Antibody Fv variants against the hydrogenase maturation factor HypA

The target is HypA from Bacillota: MHELGIVFHIINSLESVGRENQLTQVANVTLEIGEVSGVVDSYLKDCWKWASEKSSLLRGAKLITQEIPAVTYCEDCHQTYGTVEHGKVCPFCLGGNTYLVAGNEFNIKEIEAC

The starting binder is an antibody Fv: VH: QVQLVQSGAEVKKPGSSVKVSCKASGYDFKIHTTHWVRQAPGQGLEWMGEILALFDTTDYNQRFKGRVTITADESTSTAYMELSSLRSEDTAVYYCAREGDDVLPALDIWGQGTLVTVSS VL: DIVMTQTPLSLSVTPGQPASISCRSSQSLLKLLNYIDLHWYLQKPGQSPQLLIYEASKRFSGVPDRFSGSGSGTDFTLKISRVEAEDVGVYYCMQSVSDHWTFGQGTKLEIK

Predicted starting complex, target first:
Amino acid sequence: MHELGIVFHIINSLESVGRENQLTQVANVTLEIGEVSGVVDSYLKDCWKWASEKSSLLRGAKLITQEIPAVTYCEDCHQTYGTVEHGKVCPFCLGGNTYLVAGNEFNIKEIEAC
Amino acid sequence: QVQLVQSGAEVKKPGSSVKVSCKASGYDFKIHTTHWVRQAPGQGLEWMGEILALFDTTDYNQRFKGRVTITADESTSTAYMELSSLRSEDTAVYYCAREGDDVLPALDIWGQGTLVTVSS
Amino acid sequence: DIVMTQTPLSLSVTPGQPASISCRSSQSLLKLLNYIDLHWYLQKPGQSPQLLIYEASKRFSGVPDRFSGSGSGTDFTLKISRVEAEDVGVYYCMQSVSDHWTFGQGTKLEIK
């Protein structure tokens, strides 16, 4: 499953950052996750809880997720609209020449550590 | 030795079911997603679905319309694929394969394949 | 579903000569954490598929360096710098971006 692999990747990255900065404990990890990224928040957090306990740096660290709303741009009429509500068909002109401009992100936004 | 060993070939009649086993050894089975892929004679590869035993999480190719059921027994490190309401078009070699630790998401170890023949 | 289209479907190569196989996806395969969810497999005659290249360009363990992968977005290429007899088989690209993984149709490589 993608969520467990994502969590292992995040943990490996944060362990590298921790070694470079001589961190001993991470309290919080905040992720930005796009609304249409395909990531299931509750499943990601279950994976995190299990996997983070294997890391001395990350044991007990809380995973905080922040959703980025999905936004689509219409090239036919130059308007933006909510992606989930309307999909690929522009609600203003009914044109289909549209593309996603936000909502597919997955970023490590910040960590709180010592 | 990291390997996947599958159950033997089967001959089935249309309308029946088949259950193929896939035993893992040499690695931590529960944290690696196990996939099922089939190949009809002379044809390409078709993904059927997956299971992660750690959370008992499954996902299926909708093309099979609920005819496929994938399960896992963590205590024996064995995955199972059951295909019901068999048709002659289901004649194929069925493979299990695992996702690797460092290759997301690629299938690094494959079973030897199980030939399932559906004929009247 | 993301459609994976391979070109050519069959390739006959003189030993020692290069070979090139194209894979084109119906959607971009650049996804989460900038990974490219495109992989290449070889199925030798009578064998199970084996992983050759992962994430478009990374050689799997034990794969000879005459195999290389490249590409991004929707266009990907597998190259063999000098084809050898053991390279005979069917080559498949696979995408792992969507919920429903898909393979290309396969490219059969033969020695002439």
């Amino acid at each position: 499953m993608h969520e467990l692999g994502i969590v292992f990747h995040i943990i490996n990255s944060l362990e590298s950052v921790g070694r470079e900065n001589q961190l001993t404990q991470v309290a919080n990890v905040t992720l930005e996750i796009g609304e249409v990224s395909g990531v299931v928040d509750s499943y990601l957090k279950d994976c995190w809880k299990w996997a983070s306990e294997k890391s001395s740096l990350l044991r007990g660290a809380k995973l905080i997720t922040q959703e980025i709303p999905a936004v689509t741009y219409c090239e036919d009429c130059h308007q933006t609209y909510g992606t989930v509500e309307h999909g690929k068909v522009c609600p203003f002109c009914l044109g289909g020449n549209t593309y996603l401009v936000a909502g597919n992100e997955f970023n490590i936004k910040e960590i709180e550590a010592c | 030795q990291v390997q996947l060993v599958q159950s033997g070939a089967e001959v089935k009649k249309p309308g029946s079911s088949v259950k193929v086993s896939c035993k893992a050894s040499g690695y931590d089975f529960k944290i690696h997603t196990t996939h099922w892929v089939r190949q009809a004679p002379g044809q390409g590869l078709e993904w059927m679905g997956e299971i992660l035993a750690l959370f008992d999480t499954t996902d299926y190719n909708q093309r099979f319309k609920g005819r496929v059921t994938i399960t896992a027994d963590e205590s024996t490190s064995t995955a199972y694929m059951e295909l019901s309401s068999l048709r002659s078009e289901d004649t194929a070699v069925y493979y299990c394969a695992r996702e690797g630790d460092d290759v997301l998401p690629a299938l690094d170890i494959w079973g030897q394949g199980t030939l399932v023949t559906v004929s009247s | 579903d993301i459609v994976m289209t391979q070109t050519p479907l069959s390739l006959s190569v003189t030993p020692g000569q290069p070979a090139s196989i194209s894979c084109r996806s119906s959607q971009s395969l650049l996804k989460l954490l900038n990974y490219i969810d495109l992989h290449w497999y070889l199925q030798k005659p009578g064998q199970s598929p084996q992983l050759l290249i992962y994430e478009a360009s990374k050689r799997f363990s034990g794969v000879p360096d005459r195999f290389s992968g490249s590409g991004s977005g929707t266009d990907f290429t597998l190259k063999i710098s000098r084809v050898e007899a053991e390279d005979v088989g069917v080559y498949y690209c696979m995408q792992s971006v969507s919920d429903h993984w898909t393979f290309g149709q396969g490219t059969k490589l033969e020695i002439k």

Binder residues are labelled heavy or light, and numbering is sequential along each chain shown, with no antibody scheme applied. All structures and binding changes here come from a computational model's assessment of each interface, and none is measured.

The site combines the target's N-terminus, two helical stretches and the region around its Phe106. At the start, heavy CDR-H1 and CDR-H2 cover target Tyr43, Cys47 and Trp50 on one helix, with CDR-H2 also reaching target Met1 and Leu4. Heavy CDR-H3 rests on target Gly5 in the other helix, while light CDR-L1 meets target Ile6, His9, Asn104 and Phe106. Each variant is made from, and compared with, the best design so far, called the reference.

1. Heavy p.Thr33His changes a CDR-H1 threonine that only grazes target Met1. With it in place, the target is predicted to be engaged about as well as by the reference. The histidine lies against target His2, apparently for little net gain in this setting, and is not kept.

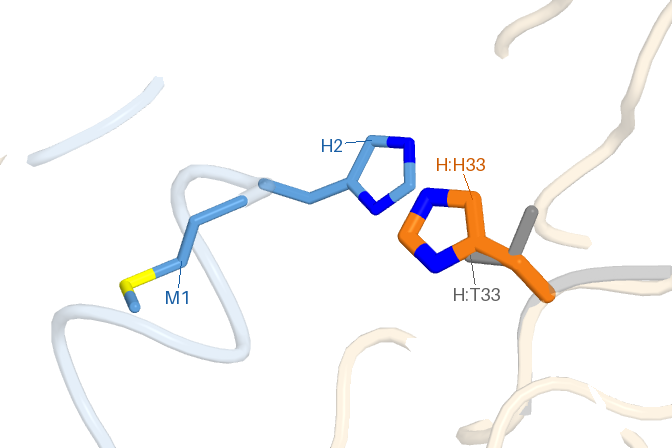
Heavy p.Thr33His near target Met1 and His2, with the old side chain gray, the new one orange and target residues blue. Only one of the repeated predictions is pictured each time, with dashes for its possible hydrogen bonds; the discussion ignores those that don't recur across predictions.

2. Heavy p.Leu54Val + heavy p.Leu104Met + light p.Leu33Lys replaces leucines in CDR-H2, CDR-H3 and CDR-L1. These contact target Trp50, Gly5, and His9 with Phe106, respectively. The model's output is impaired binding, and the reference stands. The variant has no reliable placement on the target. A shorter side chain at target Trp50 or a charge beside target Phe106 could be costly, but the effects cannot be separated.

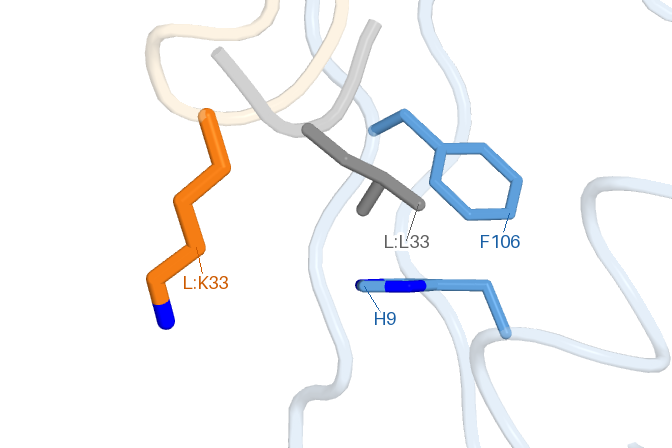
Light p.Leu33Lys, laid onto the earlier design's pose, with target His9 and Phe106.

3. Heavy p.Leu54Arg alters only the CDR-H2 leucine resting on target Trp50. It is expected to lower affinity and is set aside. The model settles on no clear arrangement, but a compact hydrophobic side chain plausibly suits this indole ring better than a long, charged one.

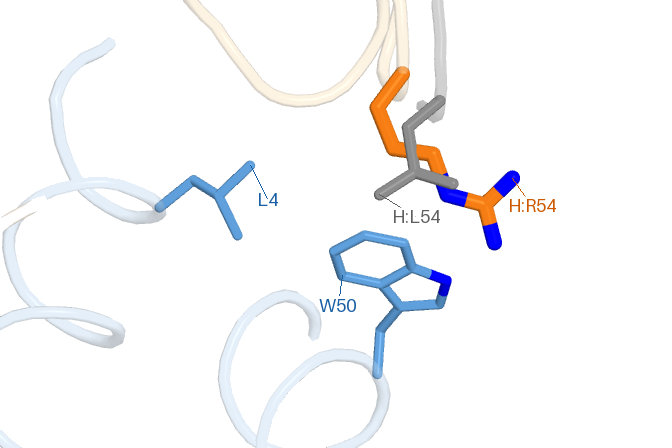
Heavy p.Leu54Arg with target Leu4 and Trp50.

4. Heavy p.Phe55Met exchanges the CDR-H2 ring lying against target Tyr43 and Cys47 for a flexible thioether. Versus the reference, it is predicted to bind worse, so phenylalanine stays. The new contacts are uncertain. Since methionine is also hydrophobic, the loss suggests that shape and rigidity matter here.

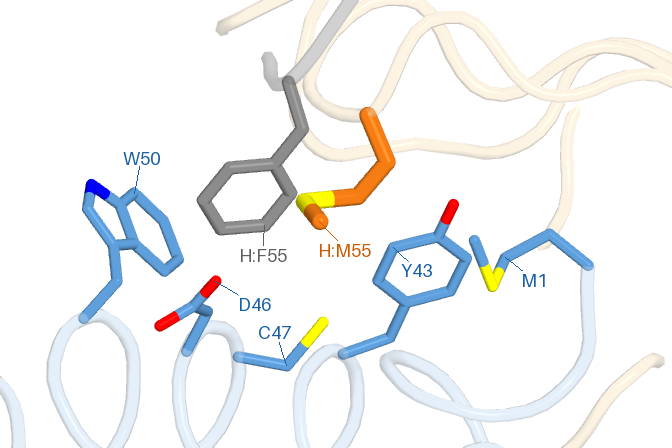
Heavy p.Phe55Met with target Tyr43, Asp46, Cys47 and Trp50.

5. Heavy p.Lys30Leu + heavy p.Glu50Trp + light p.Lys31Thr replaces three charged residues. Heavy Lys30 in CDR-H1 brushes target Trp50, heavy Glu50 in CDR-H2 contacts target Met1, and light Lys31 in CDR-L1 hydrogen-bonds to target Asn104. With these mutations in place, modelled engagement is worse than the reference's, and none is kept. No dependable structure emerges. Tryptophan might crowd the target's N-terminus, though either other mutation could be responsible.

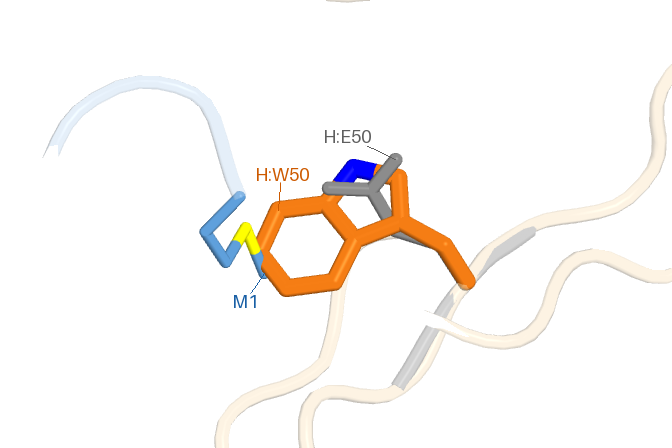
Heavy p.Glu50Trp, laid onto the earlier design's pose, with target Met1.

6. Heavy p.Leu54Asp + light p.Leu33Val + light p.Ser96Gly changes the leucine on target Trp50, the leucine on target His9 and Phe106, and a CDR-L3 serine that skims target His2. The model reports impaired binding, leaving the reference unchanged. The pose is unresolved. Lost hydrophobic contact at either leucine is a reasonable guess, and glycine may also loosen its loop.

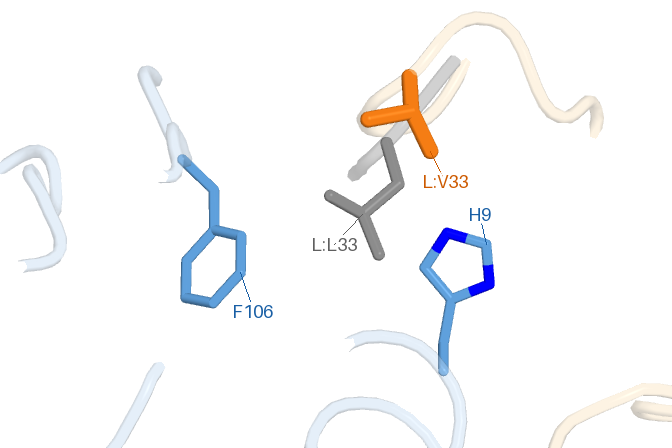
Light p.Leu33Val, laid onto the earlier design's pose, with target His9 and Phe106.

7. Light p.Lys31Asn puts a short, neutral amide in place of the CDR-L1 lysine that hydrogen-bonds to target Asn104. It is expected to raise affinity greatly, and this variant becomes the reference. The asparagine itself only grazes target Met1. Nearby, light Leu32 trades target Ile6 for Ser37, and light Tyr35 loses its hydrogen bond to target His9. These contacts do not explain so large a gain; perhaps shedding the lysine's length or charge lets the loop settle more comfortably.

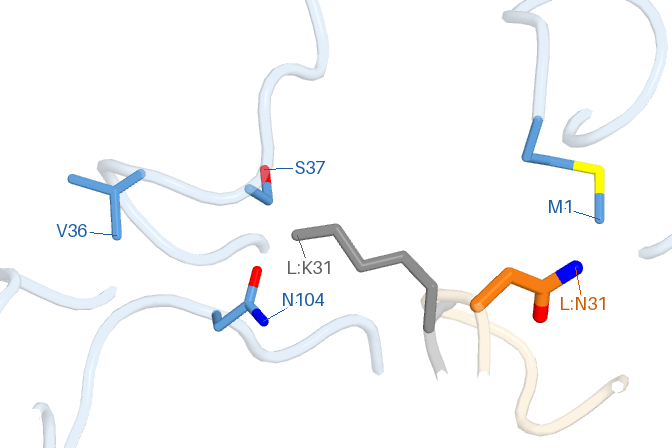
Light p.Lys31Asn with target Met1, Val36, Ser37 and Asn104.

8. Heavy p.Phe55Trp enlarges the CDR-H2 ring, which now contacts target Tyr43, Asp46 and Cys47. Versus the reference, it is computed to bind far worse and is dropped. The model cannot place it with confidence. Taken with the methionine result, this suggests a surface fitted to a phenyl ring, where being hydrophobic or aromatic is not enough.

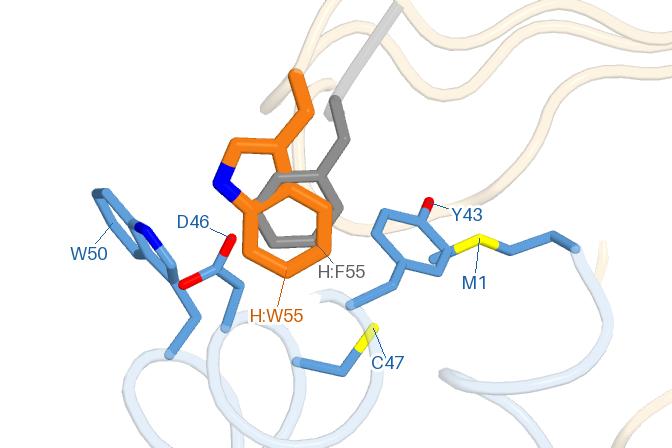
Heavy p.Phe55Trp with target Tyr43, Asp46, Cys47 and Trp50.

9. Light p.Tyr35Val removes a CDR-L1 ring that now makes only glancing contact with target His9. With valine in place, the target is predicted to be engaged about as well as by the reference, which is retained. Valine makes no lasting target contact, so the tyrosine probably contributes little in this design.

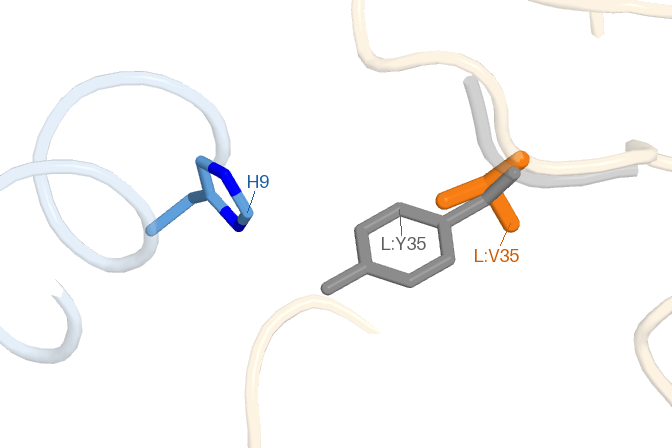
Light p.Tyr35Val with target His9.

10. Light p.Leu33Thr changes the CDR-L1 leucine nestled against target Met1, His9 and Phe106. The model's output is impaired binding, and leucine stays. Threonine still meets target His9 and Phe106 but no longer Met1, while heavy Asp102 gains contact with target Phe8. The smaller, more polar side chain probably fills this largely hydrophobic patch less well.

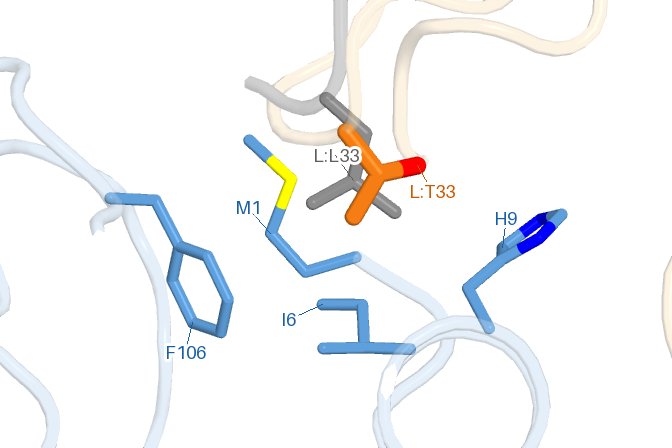
Light p.Leu33Thr with target Met1, Ile6, His9 and Phe106.

11. Heavy p.Phe55Trp + light p.Tyr35Asn + light p.Ser96Ala alters the ring on target Tyr43, Asp46 and Cys47, the tyrosine grazing target His9, and a serine now without stable target contact. The combination is expected to lower affinity sharply and is discarded. Tryptophan spreads across target Leu4, Tyr43, Asp46, Cys47 and Trp50, while neither new light residue holds a contact. Variant 8 makes tryptophan the likely cause: touching more of the target need not mean fitting it better.

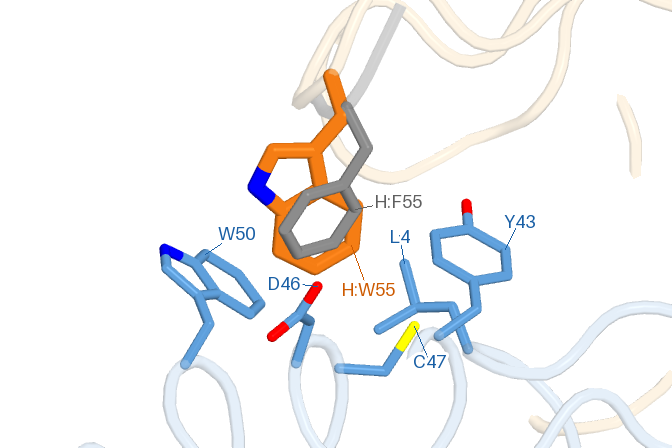
Heavy p.Phe55Trp with target Leu4, Tyr43, Asp46, Cys47 and Trp50.

12. Heavy p.Asp102Tyr + light p.Leu32Ile + light p.Tyr35Phe spans CDR-H3 and CDR-L1. The aspartate has no persistent target contact, the leucine rests on target Ser37 and Asn104, and the tyrosine brushes target His9. Versus the reference, the variant is predicted to bind better, and all three mutations are carried forward. Heavy Tyr102 lies along target Gly5, Phe8, His9 and Asn12, hydrogen-bonding to the last. Light Ile32 meets target Ser37 and Phe106, and light Phe35 sits against target His9. Covering the helix face with a ring is an attractive explanation, but no variant isolates it.

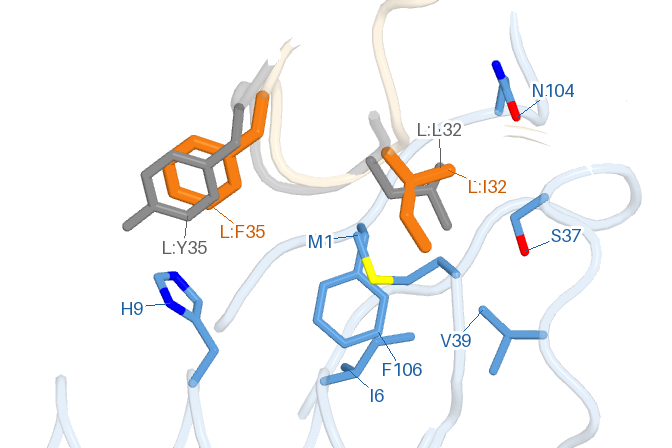
Light p.Leu32Ile + light p.Tyr35Phe with target residues including His9, Ser37, Asn104 and Phe106.

13. Heavy p.Phe55Trp + heavy p.Thr57Gln + heavy p.Glu99Tyr enlarges three side chains. In CDR-H2, the phenylalanine contacts target Tyr43, Asp46, Cys47 and Trp50, and the threonine hydrogen-bonds to target Tyr43. The glutamate, in CDR-H3, hydrogen-bonds to target His2. With these mutations in place, modelled engagement is far worse than the reference's, and none is kept. No trustworthy pose results. Tryptophan alone could account for the drop, so the cost of disturbing the hydrogen bonds is unknown.

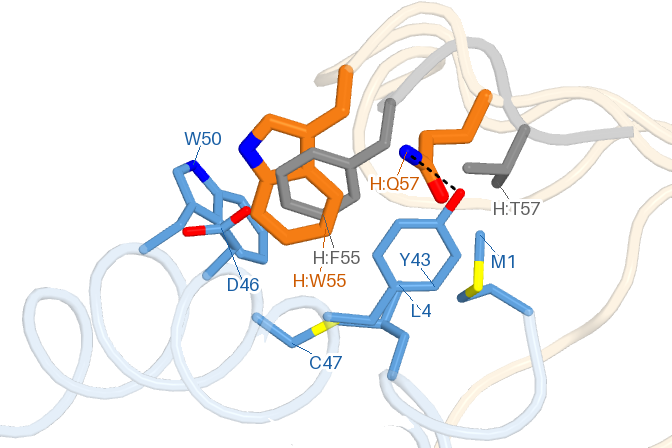
Heavy p.Phe55Trp + heavy p.Thr57Gln with target residues including Tyr43, Asp46, Cys47 and Trp50.

14. Light p.Leu33Phe puts a ring where leucine touches target Met1, Ile6, His9 and Phe106. The model reports essentially unaltered binding, so leucine remains. Phenylalanine keeps the same partners, while light Ile32 shifts from target Ser37 to Ile6. The patch seems to accept a larger hydrophobic residue without rewarding it.

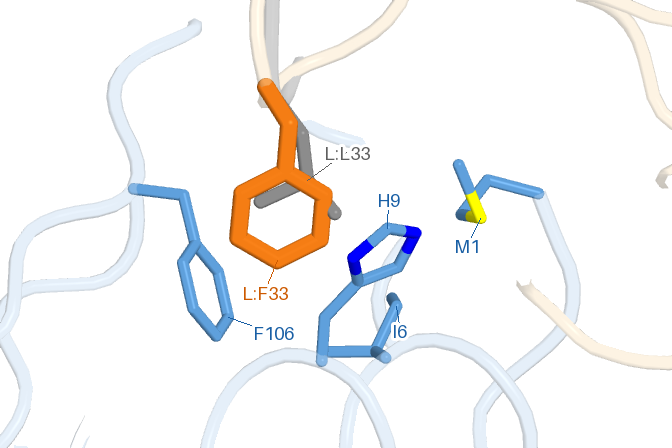
Light p.Leu33Phe with target Met1, Ile6, His9 and Phe106.

15. Heavy p.Ile31Val trims one carbon from the CDR-H1 residue lying on target Trp50. It is expected to lower affinity and is not adopted. Valine still reaches that tryptophan, so the contacts alone do not explain the loss; it may cover the ring less fully.

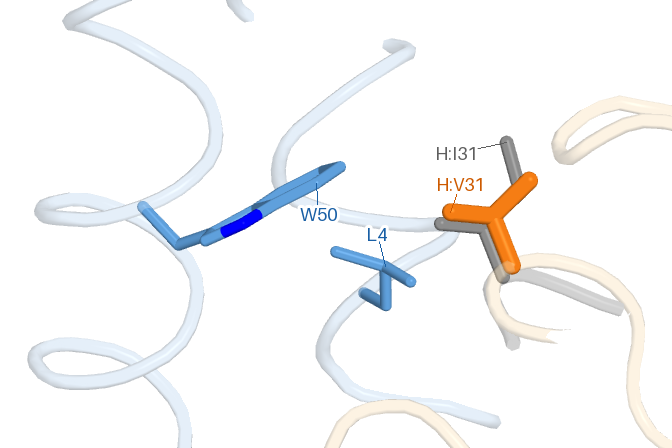
Heavy p.Ile31Val with target Leu4 and Trp50.

16. Heavy p.Thr33His replaces the CDR-H1 threonine, which now skims target His2. Versus the reference, it is predicted to bind better and is carried forward. The histidine settles against target His2, while heavy Leu52 loses contact with target Leu4. The same mutation makes the same contact in variant 1 without benefit, so its value appears to depend on the mutations adopted since, perhaps through how they seat the target's N-terminus.

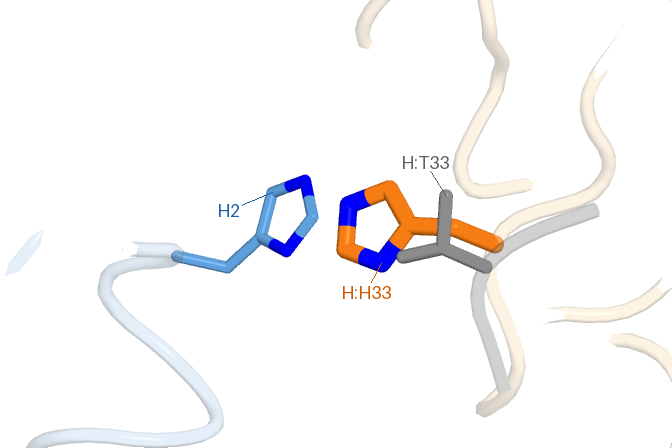
Heavy p.Thr33His with target His2.

17. Heavy p.His33Tyr swaps the imidazole against target His2 for a phenol. With it in place, the target is predicted to be engaged about as well as by the reference, and histidine stays. Tyrosine preserves the contact and adds a hydrogen bond to target Tyr43. That bond may merely repay the cost of taking its polar groups out of water.

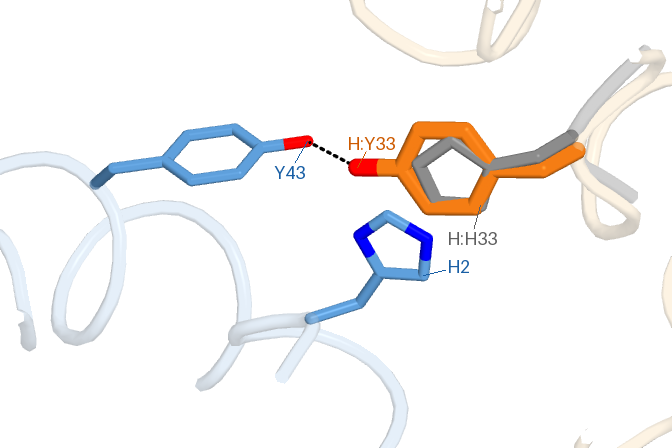
Heavy p.His33Tyr with target His2 and Tyr43.

The best design overall is variant 16, which carries heavy p.Thr33His + heavy p.Asp102Tyr + light p.Lys31Asn + light p.Leu32Ile + light p.Tyr35Phe. Its interface is modelled with confidence, and it is predicted to bind far better than the start.

Its sequence is: VH: QVQLVQSGAEVKKPGSSVKVSCKASGYDFKIHHTHWVRQAPGQGLEWMGEILALFDTTDYNQRFKGRVTITADESTSTAYMELSSLRSEDTAVYYCAREGDYVLPALDIWGQGTLVTVSS VL: DIVMTQTPLSLSVTPGQPASISCRSSQSLLNILNFIDLHWYLQKPGQSPQLLIYEASKRFSGVPDRFSGSGSGTDFTLKISRVEAEDVGVYYCMQSVSDHWTFGQGTKLEIK

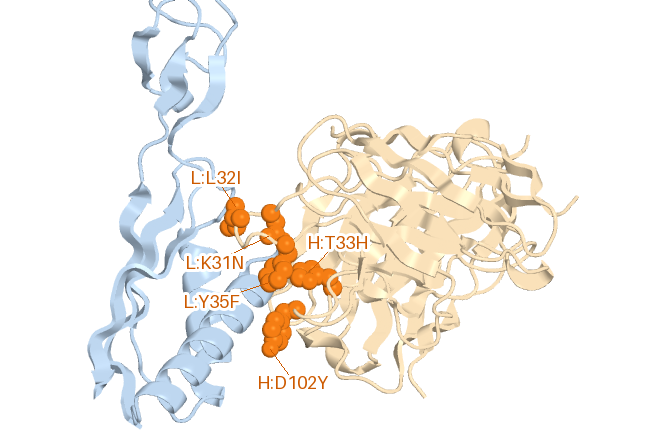
The whole final complex, with the target pale blue, the binder pale orange and side chains that differ from the start as orange spheres.

On the target helix bearing Tyr43 and Trp50, the predictions favor closely fitted hydrophobic side chains: isoleucine at heavy 31, leucine at heavy 54 and phenylalanine at heavy 55. Heavy Thr57 adds a hydrogen bond to target Tyr43. At target His2, they favor a histidine or tyrosine ring at heavy 33 in the final setting, where heavy Glu50 and Glu99 supply hydrogen bonds whose individual worth is untested.

Around target Met1, Ile6, His9 and Phe106, the predictions favor leucine or phenylalanine at light 33 and, strongly, asparagine over lysine at light 31. Heavy Tyr102 along the target's first helix, light Ile32 and light Phe35 are favored as a group. The changes to avoid, according to the model, are tryptophan or methionine at heavy 55, arginine at heavy 54, valine at heavy 31 and threonine at light 33.